# Mutating a nanobody against an HPF/RaiA family protein

The target was an HPF/RaiA family ribosome-associated protein from Actinomycetes.

Target sequence: MTALTEPTELSTPFTADDIALGGGYTQADRPLLADTLRQVTNRLARLSAPVEAEVSIKDRGSADTKTTLEVWVHGLPRMVATSSLADERAALNEVSAALVAQLNEASERREPMNNRQRRDTIRTS

Starting nanobody sequence: QVQLVESGGGLVQAGGSLRLSCAASGFPVSEFLNAWYRQAPGKEREWVAAITALLGSTRYADSVKGRFTISRDNAKNTVYLQMNSLKPEDTAVYYCNVMDLSGEDYSKDYWGQGTQVTVSA

Backbone model:
Amino acid sequence: MTALTEPTELSTPFTADDIALGGGYTQADRPLLADTLRQVTNRLARLSAPVEAEVSIKDRGSADTKTTLEVWVHGLPRMVATSSLADERAALNEVSAALVAQLNEASERREPMNNRQRRDTIRTS
Amino acid sequence: QVQLVESGGGLVQAGGSLRLSCAASGFPVSEFLNAWYRQAPGKEREWVAAITALLGSTRYADSVKGRFTISRDNAKNTVYLQMNSLKPEDTAVYYCNVMDLSGEDYSKDYWGQGTQVTVSA
């Protein structure tokens, strides 16, 4: 009697579950990632564009831990944020905030300088 | 060389359904970020739906959520857009797009030539 019919074609907002797990992370890390990457996932959810994302961690558990978040948005160059913080929560918060800053900057740079200041120095046939 | 061929467009009454196909050759569709875009006359091209390469996750523009479904058949190397409950405002040329994630330059994306969808009142 508890049959769930969730074969819905409804889309879901972009969440941390849509971020692919690169090296160093496993499915057991999903709650940590959902909590720490909320800022970047909320920002990505507002885009009207295709998005792919991946998070990874190198040398996990050591003082040399390196956390990387990569994001591809159609129409924008690949965006990468890294953190060398040994505290994993702090590292994830740092890459989340850094990626949001890159996304905000990319939307500001789309047209402003190319149209006015850099047009004379960029020659295309 | 990636080539994309859209099909399945046509004329349909409001409330009807169509299924668009994007047959790819040259690369497996599963290795690319796949998307559908549309462009109505006199309007800018707008994103409609996407399915991700790494996880197969789907996302939709607000205007089509609950009505459209993107899917992928890796055996046929084809991406689909199932369009239900069609409205006149869905009238547009629909384009398939794939984006290669291996480069830093988005100029490596590929477009089909488009298929016309016309929804009559």

All structures and mutational effects described here were computed, and none was measured in the laboratory.

1. The starting nanobody served as the template for Arg59Tyr. In CDR2, Arg59 lay against target Phe14 and hydrogen-bonded to the target backbone at Leu47 and Ala49. Predicted binding was greatly reduced, and the candidate could not be placed reliably on the target. Tyrosine probably could not replace a flexible side chain that donates hydrogen bonds in several directions.

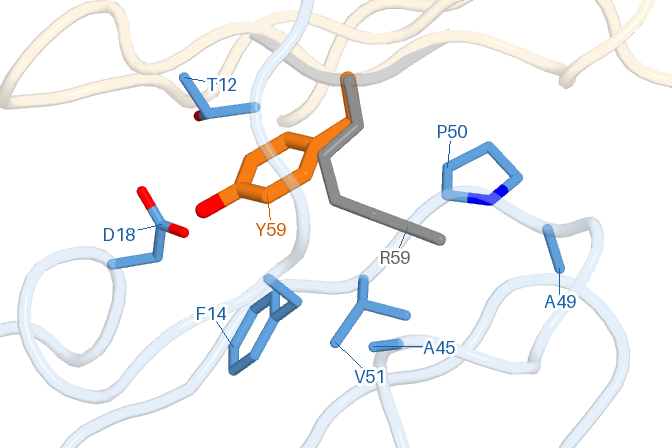
Arg59Tyr near target Phe14 and Ala49, with the old side chain in gray, the new one in orange and target residues in blue. In every panel, a dashed line is a polar contact in that particular model; the text goes by what most predictions agree on, which may be fewer bonds.

2. Leu55Ala shortened a CDR2 side chain that rested on target Asp18 and Ala20. This candidate ranked far worse than the template. Ala55 made no lasting contact and the nanobody shifted, suggesting that the bulk of leucine helped to seat the loop.

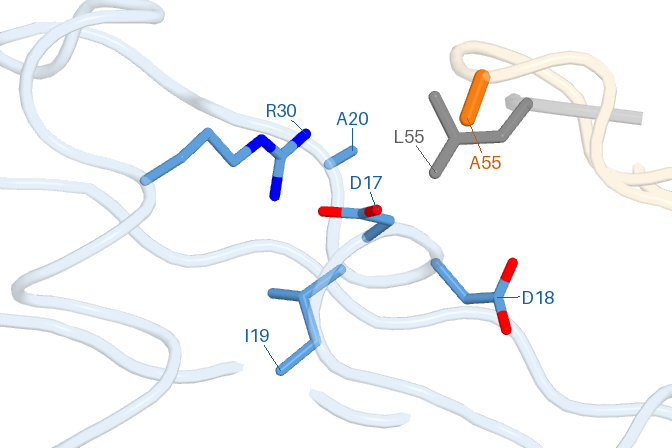
Leu55Ala beside target Asp18, Ile19 and Ala20.

3. Leu55Phe/Leu101Val/Asp109Thr changed the same leucine and two CDR3 residues. Leu101 touched target Glu52 and Trp72, with a backbone hydrogen bond to the latter, while Asp109 hydrogen-bonded to target His74. The combination was predicted to be severely damaging. No dependable complex emerged, and the loss could not be assigned to any one mutation.

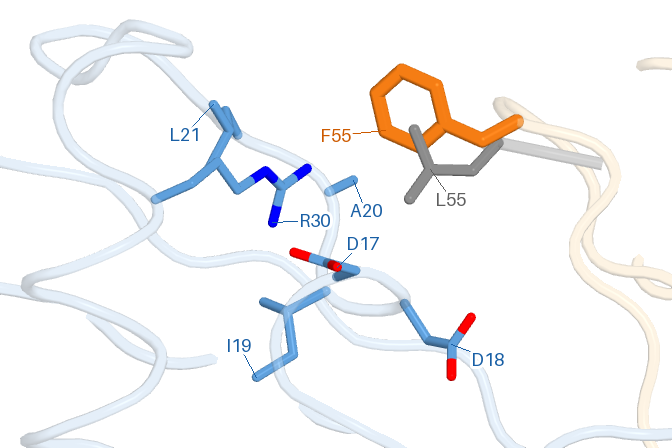
Leu55Phe with target Asp18, Ala20 and Leu21.

4. Leu101Phe enlarged the side chain lying against target Glu52 and Trp72. By the model, the candidate was more likely to bind, and it became the template. Phe101 kept the same partners and the backbone hydrogen bond. Its ring may have fitted the tryptophan well in this setting, although no new contact accounted for the gain.

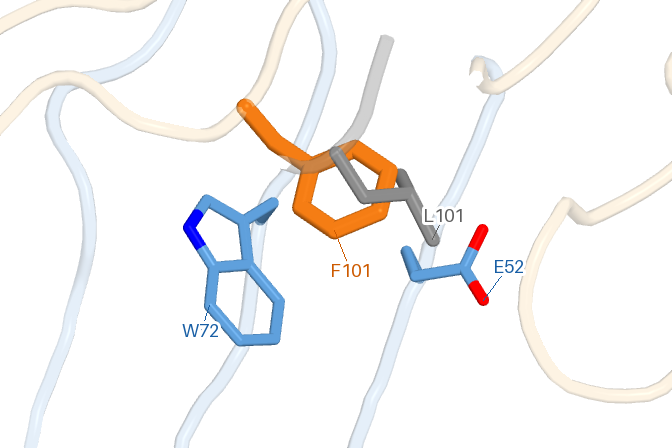
Leu101Phe next to target Glu52 and Trp72.

5. Thr58Ser removed a methyl group from a CDR2 residue with no persistent target contact. Predicted binding was essentially unchanged, and the template was kept. Ser58 also stayed clear of the target. Elsewhere, nanobody Asn97 gained a hydrogen bond to target His74, while nanobody Ser57 lost one to target Asp18.

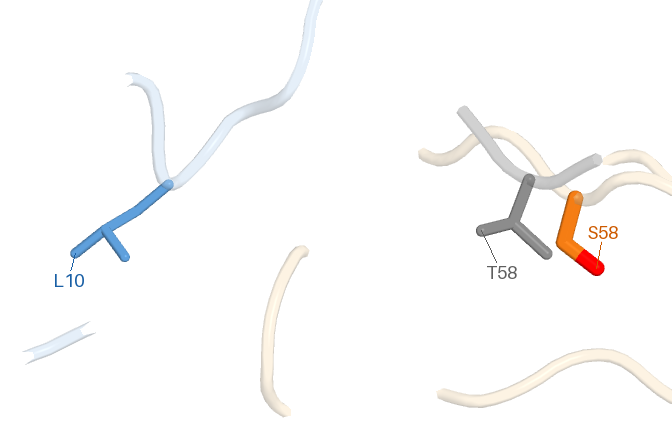
Thr58Ser shown with target Leu10.

6. Leu33Lys/Arg59Phe/Asn97His altered all three CDRs. Leu33 sat against target Pro50 and Val51, Arg59 held the target backbone, and Asn97 only grazed target His74. The candidate ranked far worse and had no credible binding position. Placing a charge at a nonpolar contact and removing the arginine's hydrogen bonds were both plausible causes, but their effects were not separated.

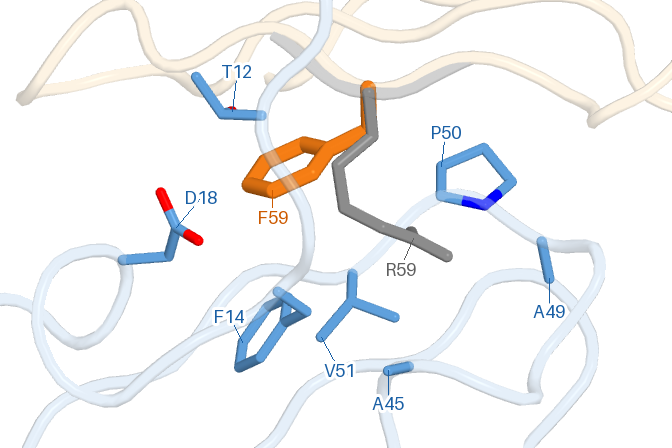
Arg59Phe among target Phe14, Ala49 and Pro50.

7. Ser57Ile replaced the CDR2 hydroxyl that hydrogen-bonded to target Asp18 with a branched hydrocarbon. Predicted binding fell sharply. Ile57 still touched the aspartate, but nanobody Arg59 lost its bonds to target Leu47 and Ala49. Because candidate 5 had lost the serine's bond without penalty, disturbance of the arginine by the bulkier side chain seemed the likelier explanation.

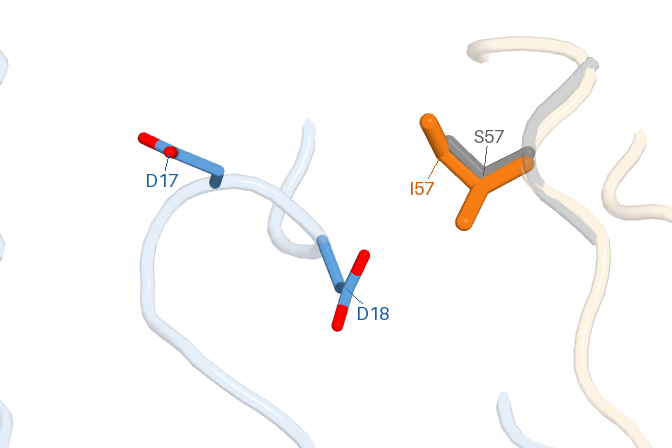
Ser57Ile beside target Asp17 and Asp18.

8. Arg59Ser put a small polar residue where arginine had reached target Phe14, Leu47 and Ala49. The model judged this candidate much less likely to bind and gave it no reliable placement. With both tyrosine and serine failing as single replacements, the position appeared to need arginine's combination of length, charge and hydrogen-bond donors.

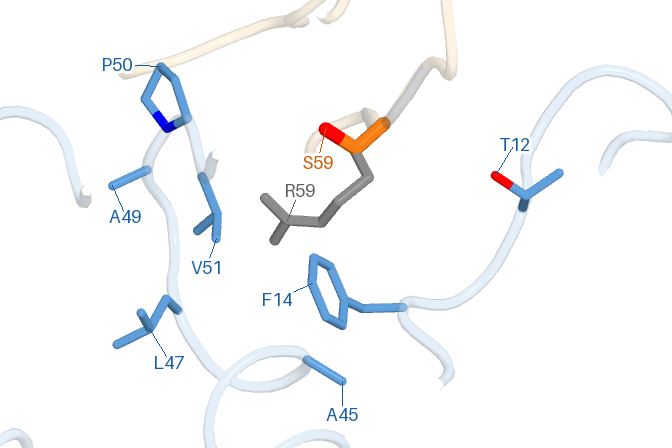
Arg59Ser with target Phe14, Leu47 and Ala49.

9. Leu54Lys introduced a positive charge into CDR2, where Leu54 touched target Ala20, Glu52 and Glu54 and bonded through its backbone to Glu52. The mutation was predicted to be advantageous and joined Phe101 in the template. Lys54 preserved those contacts and added a salt bridge to target Glu54. Its hydrocarbon stem probably stood in for leucine while its amino group complemented the acidic surface.

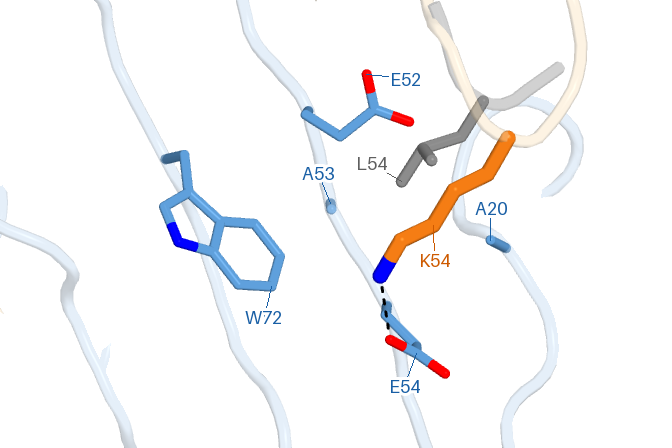
Leu54Lys near target Ala20, Glu52, Glu54 and Trp72.

10. Phe32Met/Ala53Arg/Asp105Gly changed three residues whose side chains had little part in the interface. Phe32 had no stable target contact, the backbone of Ala53 bonded to target Glu52, and Asp105 shared a backbone hydrogen bond with target Arg78. The candidate ranked worse. Arg53 kept its bond and leaned on the glutamate, while Met32 and Gly105 made no lasting contact. Packing was lost between nanobody Lys54 and target Glu52, and between nanobody Tyr106 and target Pro77, so either loop might have contributed.

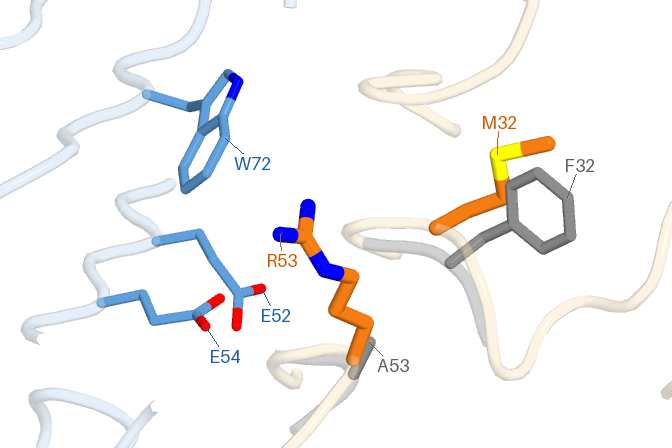
Ala53Arg and Phe32Met with target Glu52, Glu54 and Trp72.

11. Leu55Ala was made again, now in a template where Leu55 contacted target Asp18, Ile19 and Ala20. Predicted binding was reduced. Ala55 merely brushed target Asp18, Ala20 and Glu52. The penalty was smaller than in candidate 2, but a methyl group again seemed too small to cover this patch.

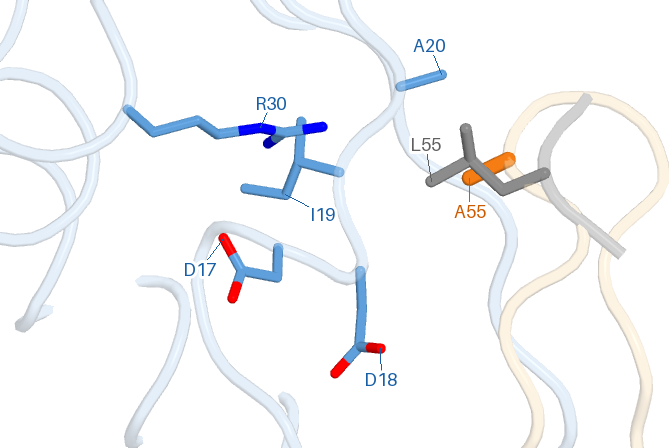
Leu55Ala shown against target Asp18, Ile19 and Ala20.

12. Ala53Arg alone lengthened the residue whose backbone bonded to target Glu52. By the model, this candidate was less likely to bind. The backbone bond survived, but Arg53 formed no salt bridge, and nanobody Lys54 again lost its packing against the glutamate. A second long, positive side chain may have crowded its neighbor without finding a partner of its own.

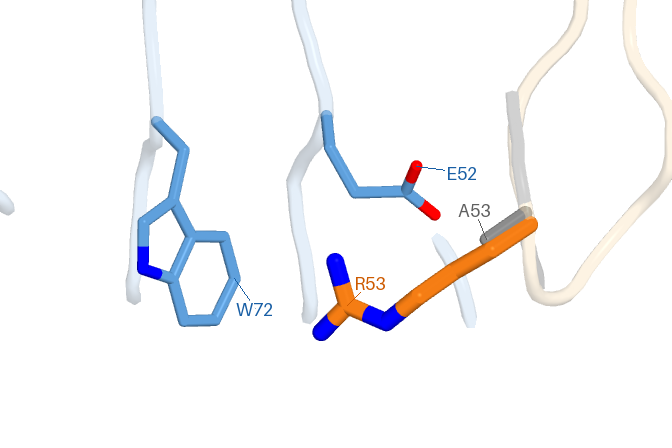
Ala53Arg beside target Glu52 and Trp72.

13. Asp105Gly alone removed the side chain of the CDR3 residue that paired with the backbone of target Arg78. It was predicted to be tolerated, with no clear gain, so the template stood. Gly105 retained the bond, the nanobody shifted, and its Tyr106 gained contact with target Gly75 and Leu76. The aspartate was presumably dispensable because the bond used only main-chain atoms.

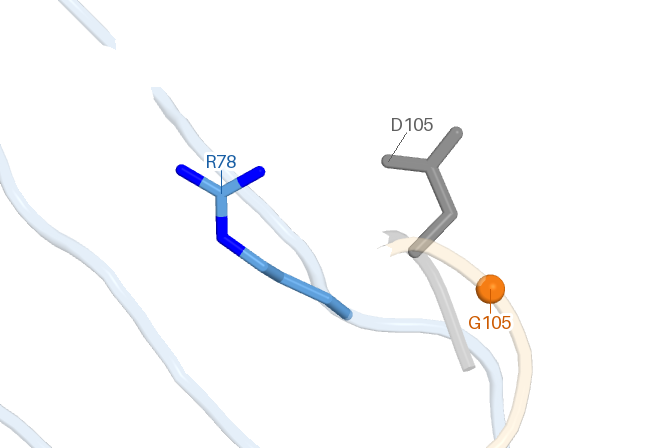
Asp105Gly with target Arg78.

14. Leu55Asp exchanged the leucine on target Asp18, Ile19 and Ala20 for an acidic residue of similar shape. The candidate ranked far below the template, and no trustworthy complex was obtained. Repulsion from target Asp18 and the cost of stripping water from a carboxylate probably added to the loss of nonpolar packing.

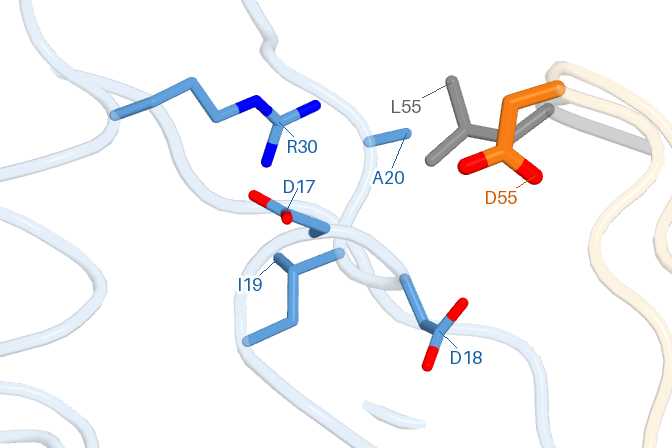
Leu55Asp near target Asp17, Asp18 and Ala20.

15. Leu33Phe/Asn97Tyr/Phe101Tyr enlarged three side chains. Leu33 contacted target Pro50 and Val51, Asn97 skimmed target His74, and Phe101 met target Glu52 and Trp72. Predicted binding was much reduced. Phe33 and Tyr101 kept their packing partners and Tyr97 hydrogen-bonded to the histidine, but the backbone bond to target Trp72 disappeared. The nanobody shifted, drawing its Ala35 and Ala50 off target Pro50 and its Trp47 off target Ala49. The combined bulk may have prevented a close fit.

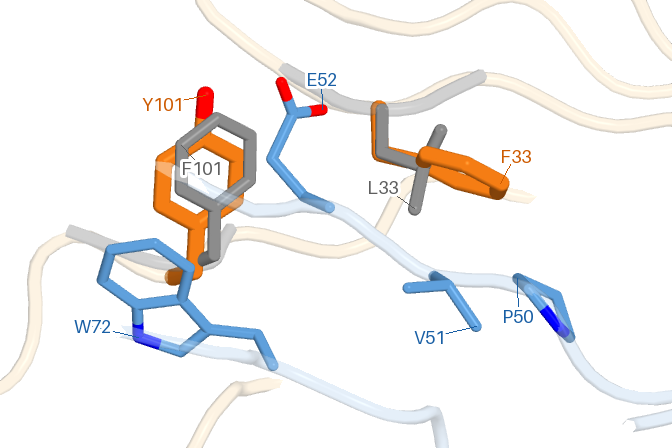
Leu33Phe and Phe101Tyr with target Pro50, Val51, Glu52 and Trp72.

16. Ala53Ser/Phe101Leu/Tyr106Phe changed the alanine bonded to target Glu52, the phenylalanine against target Glu52 and Trp72, and the tyrosine on target Pro77. The candidate ranked about level with the template and was not adopted. Ser53 and Leu101 preserved their predecessors' contacts, whereas Phe106 made none consistently and nanobody Lys54 no longer packed against target Glu52. These losses were either minor or offset, which cautioned against blaming the lost lysine contact alone in candidate 12.

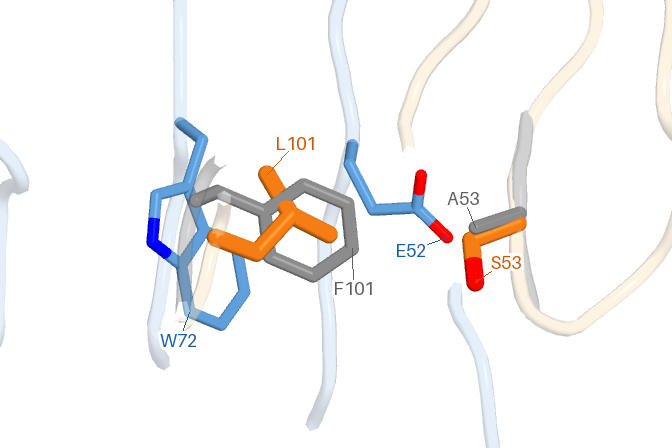
Phe101Leu and Ala53Ser near target Glu52 and Trp72.

17. Leu33His/Ser107Thr/Asp109Glu replaced the leucine on target Pro50 and Val51, a serine that just reached target Trp72, and the aspartate bonded to target His74. The set was predicted to be highly damaging, and the binding position was left uncertain. A polar ring may have suited the proline and valine poorly, or the longer acid may have missed the histidine, but neither was tested alone.

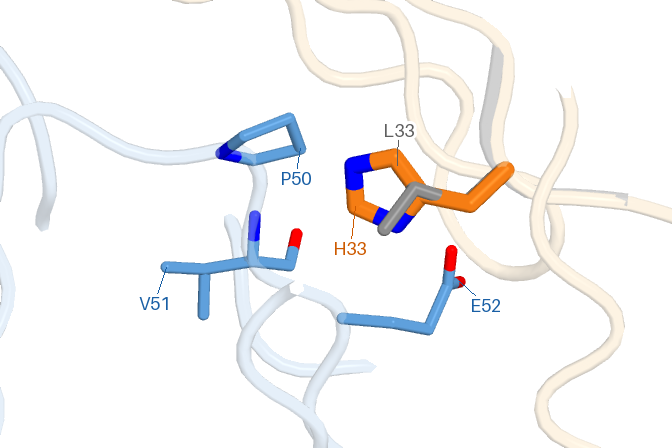
Leu33His beside target Pro50, Val51 and Glu52.

18. Asn34Ser/Phe101Leu/Asp105Gly combined a new CDR1 mutation with two seen earlier. Asn34 had no regular target contact, Phe101 lay on target Glu52 and Trp72, and Asp105 bonded to the backbone of target Arg78. Predicted binding improved, and the candidate became the template. Ser34 stayed off the target, while Leu101 and Gly105 kept the existing interactions. Nanobody Lys54 now reached target Trp72 and nanobody Tyr106 reached target Gly75 and Leu76, although nanobody Met99 lost target Val73. Subtle loop adjustments may have been responsible, but the same tyrosine contacts had brought no gain in candidate 13, and no single mutation could be credited.

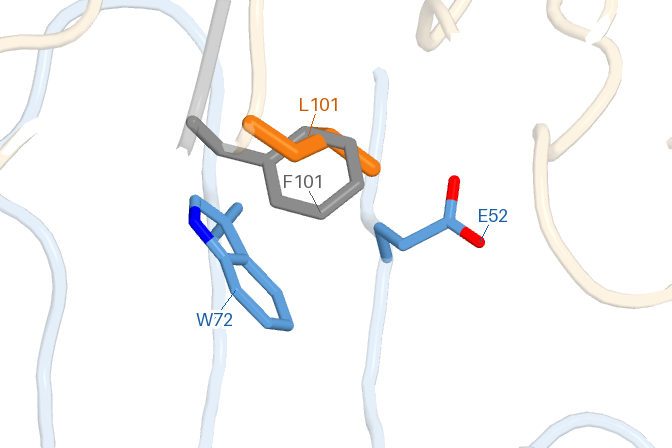
Phe101Leu with target Glu52 and Trp72.

Candidate 18 was the best overall, ranking far better than the starting nanobody with a confidently predicted interface. It carried Asn34Ser/Leu54Lys/Asp105Gly, position 101 having returned to its original leucine.

Final nanobody sequence: QVQLVESGGGLVQAGGSLRLSCAASGFPVSEFLSAWYRQAPGKEREWVAAITAKLGSTRYADSVKGRFTISRDNAKNTVYLQMNSLKPEDTAVYYCNVMDLSGEGYSKDYWGQGTQVTVSA

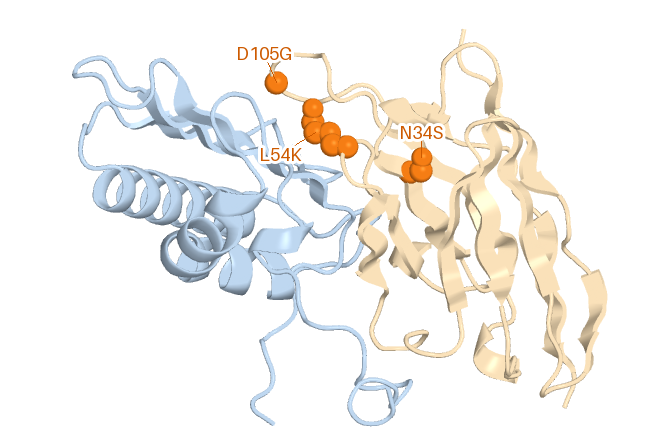
The final complex, with the target in pale blue, the nanobody in pale orange and the Asn34Ser/Leu54Lys/Asp105Gly changes as orange spheres.

The predictions favored a binder anchored through CDR2. Position 59 called for arginine to bond to the target backbone at Leu47 and Ala49, and position 55 for a nonpolar side chain of leucine's size over target Asp18 and Ala20. Lysine was preferred at 54, where it could pair with target Glu54, and small residues suited 53 and 57.

The rest of the modelled interface depended on close fit. Nanobody Leu33, Ala35, Tyr37, Trp47 and Ala50 surrounded target Pro50, while nanobody Tyr37, Met99, Asp109 and Trp111 engaged target His74 and nanobody Tyr106 covered target Gly75 to Pro77. None of these was mutated alone, so their individual importance remained an inference. Position 101 accepted leucine or phenylalanine, each keeping the backbone bond to target Trp72, and position 105 needed no side chain.

The predictions disfavored replacing nanobody Arg59, making position 55 small or acidic, and placing arginine at 53 or isoleucine at 57. Every combination that altered Leu33 also ranked far worse. Added positive charge was favored where it formed a salt bridge while preserving the packing already there.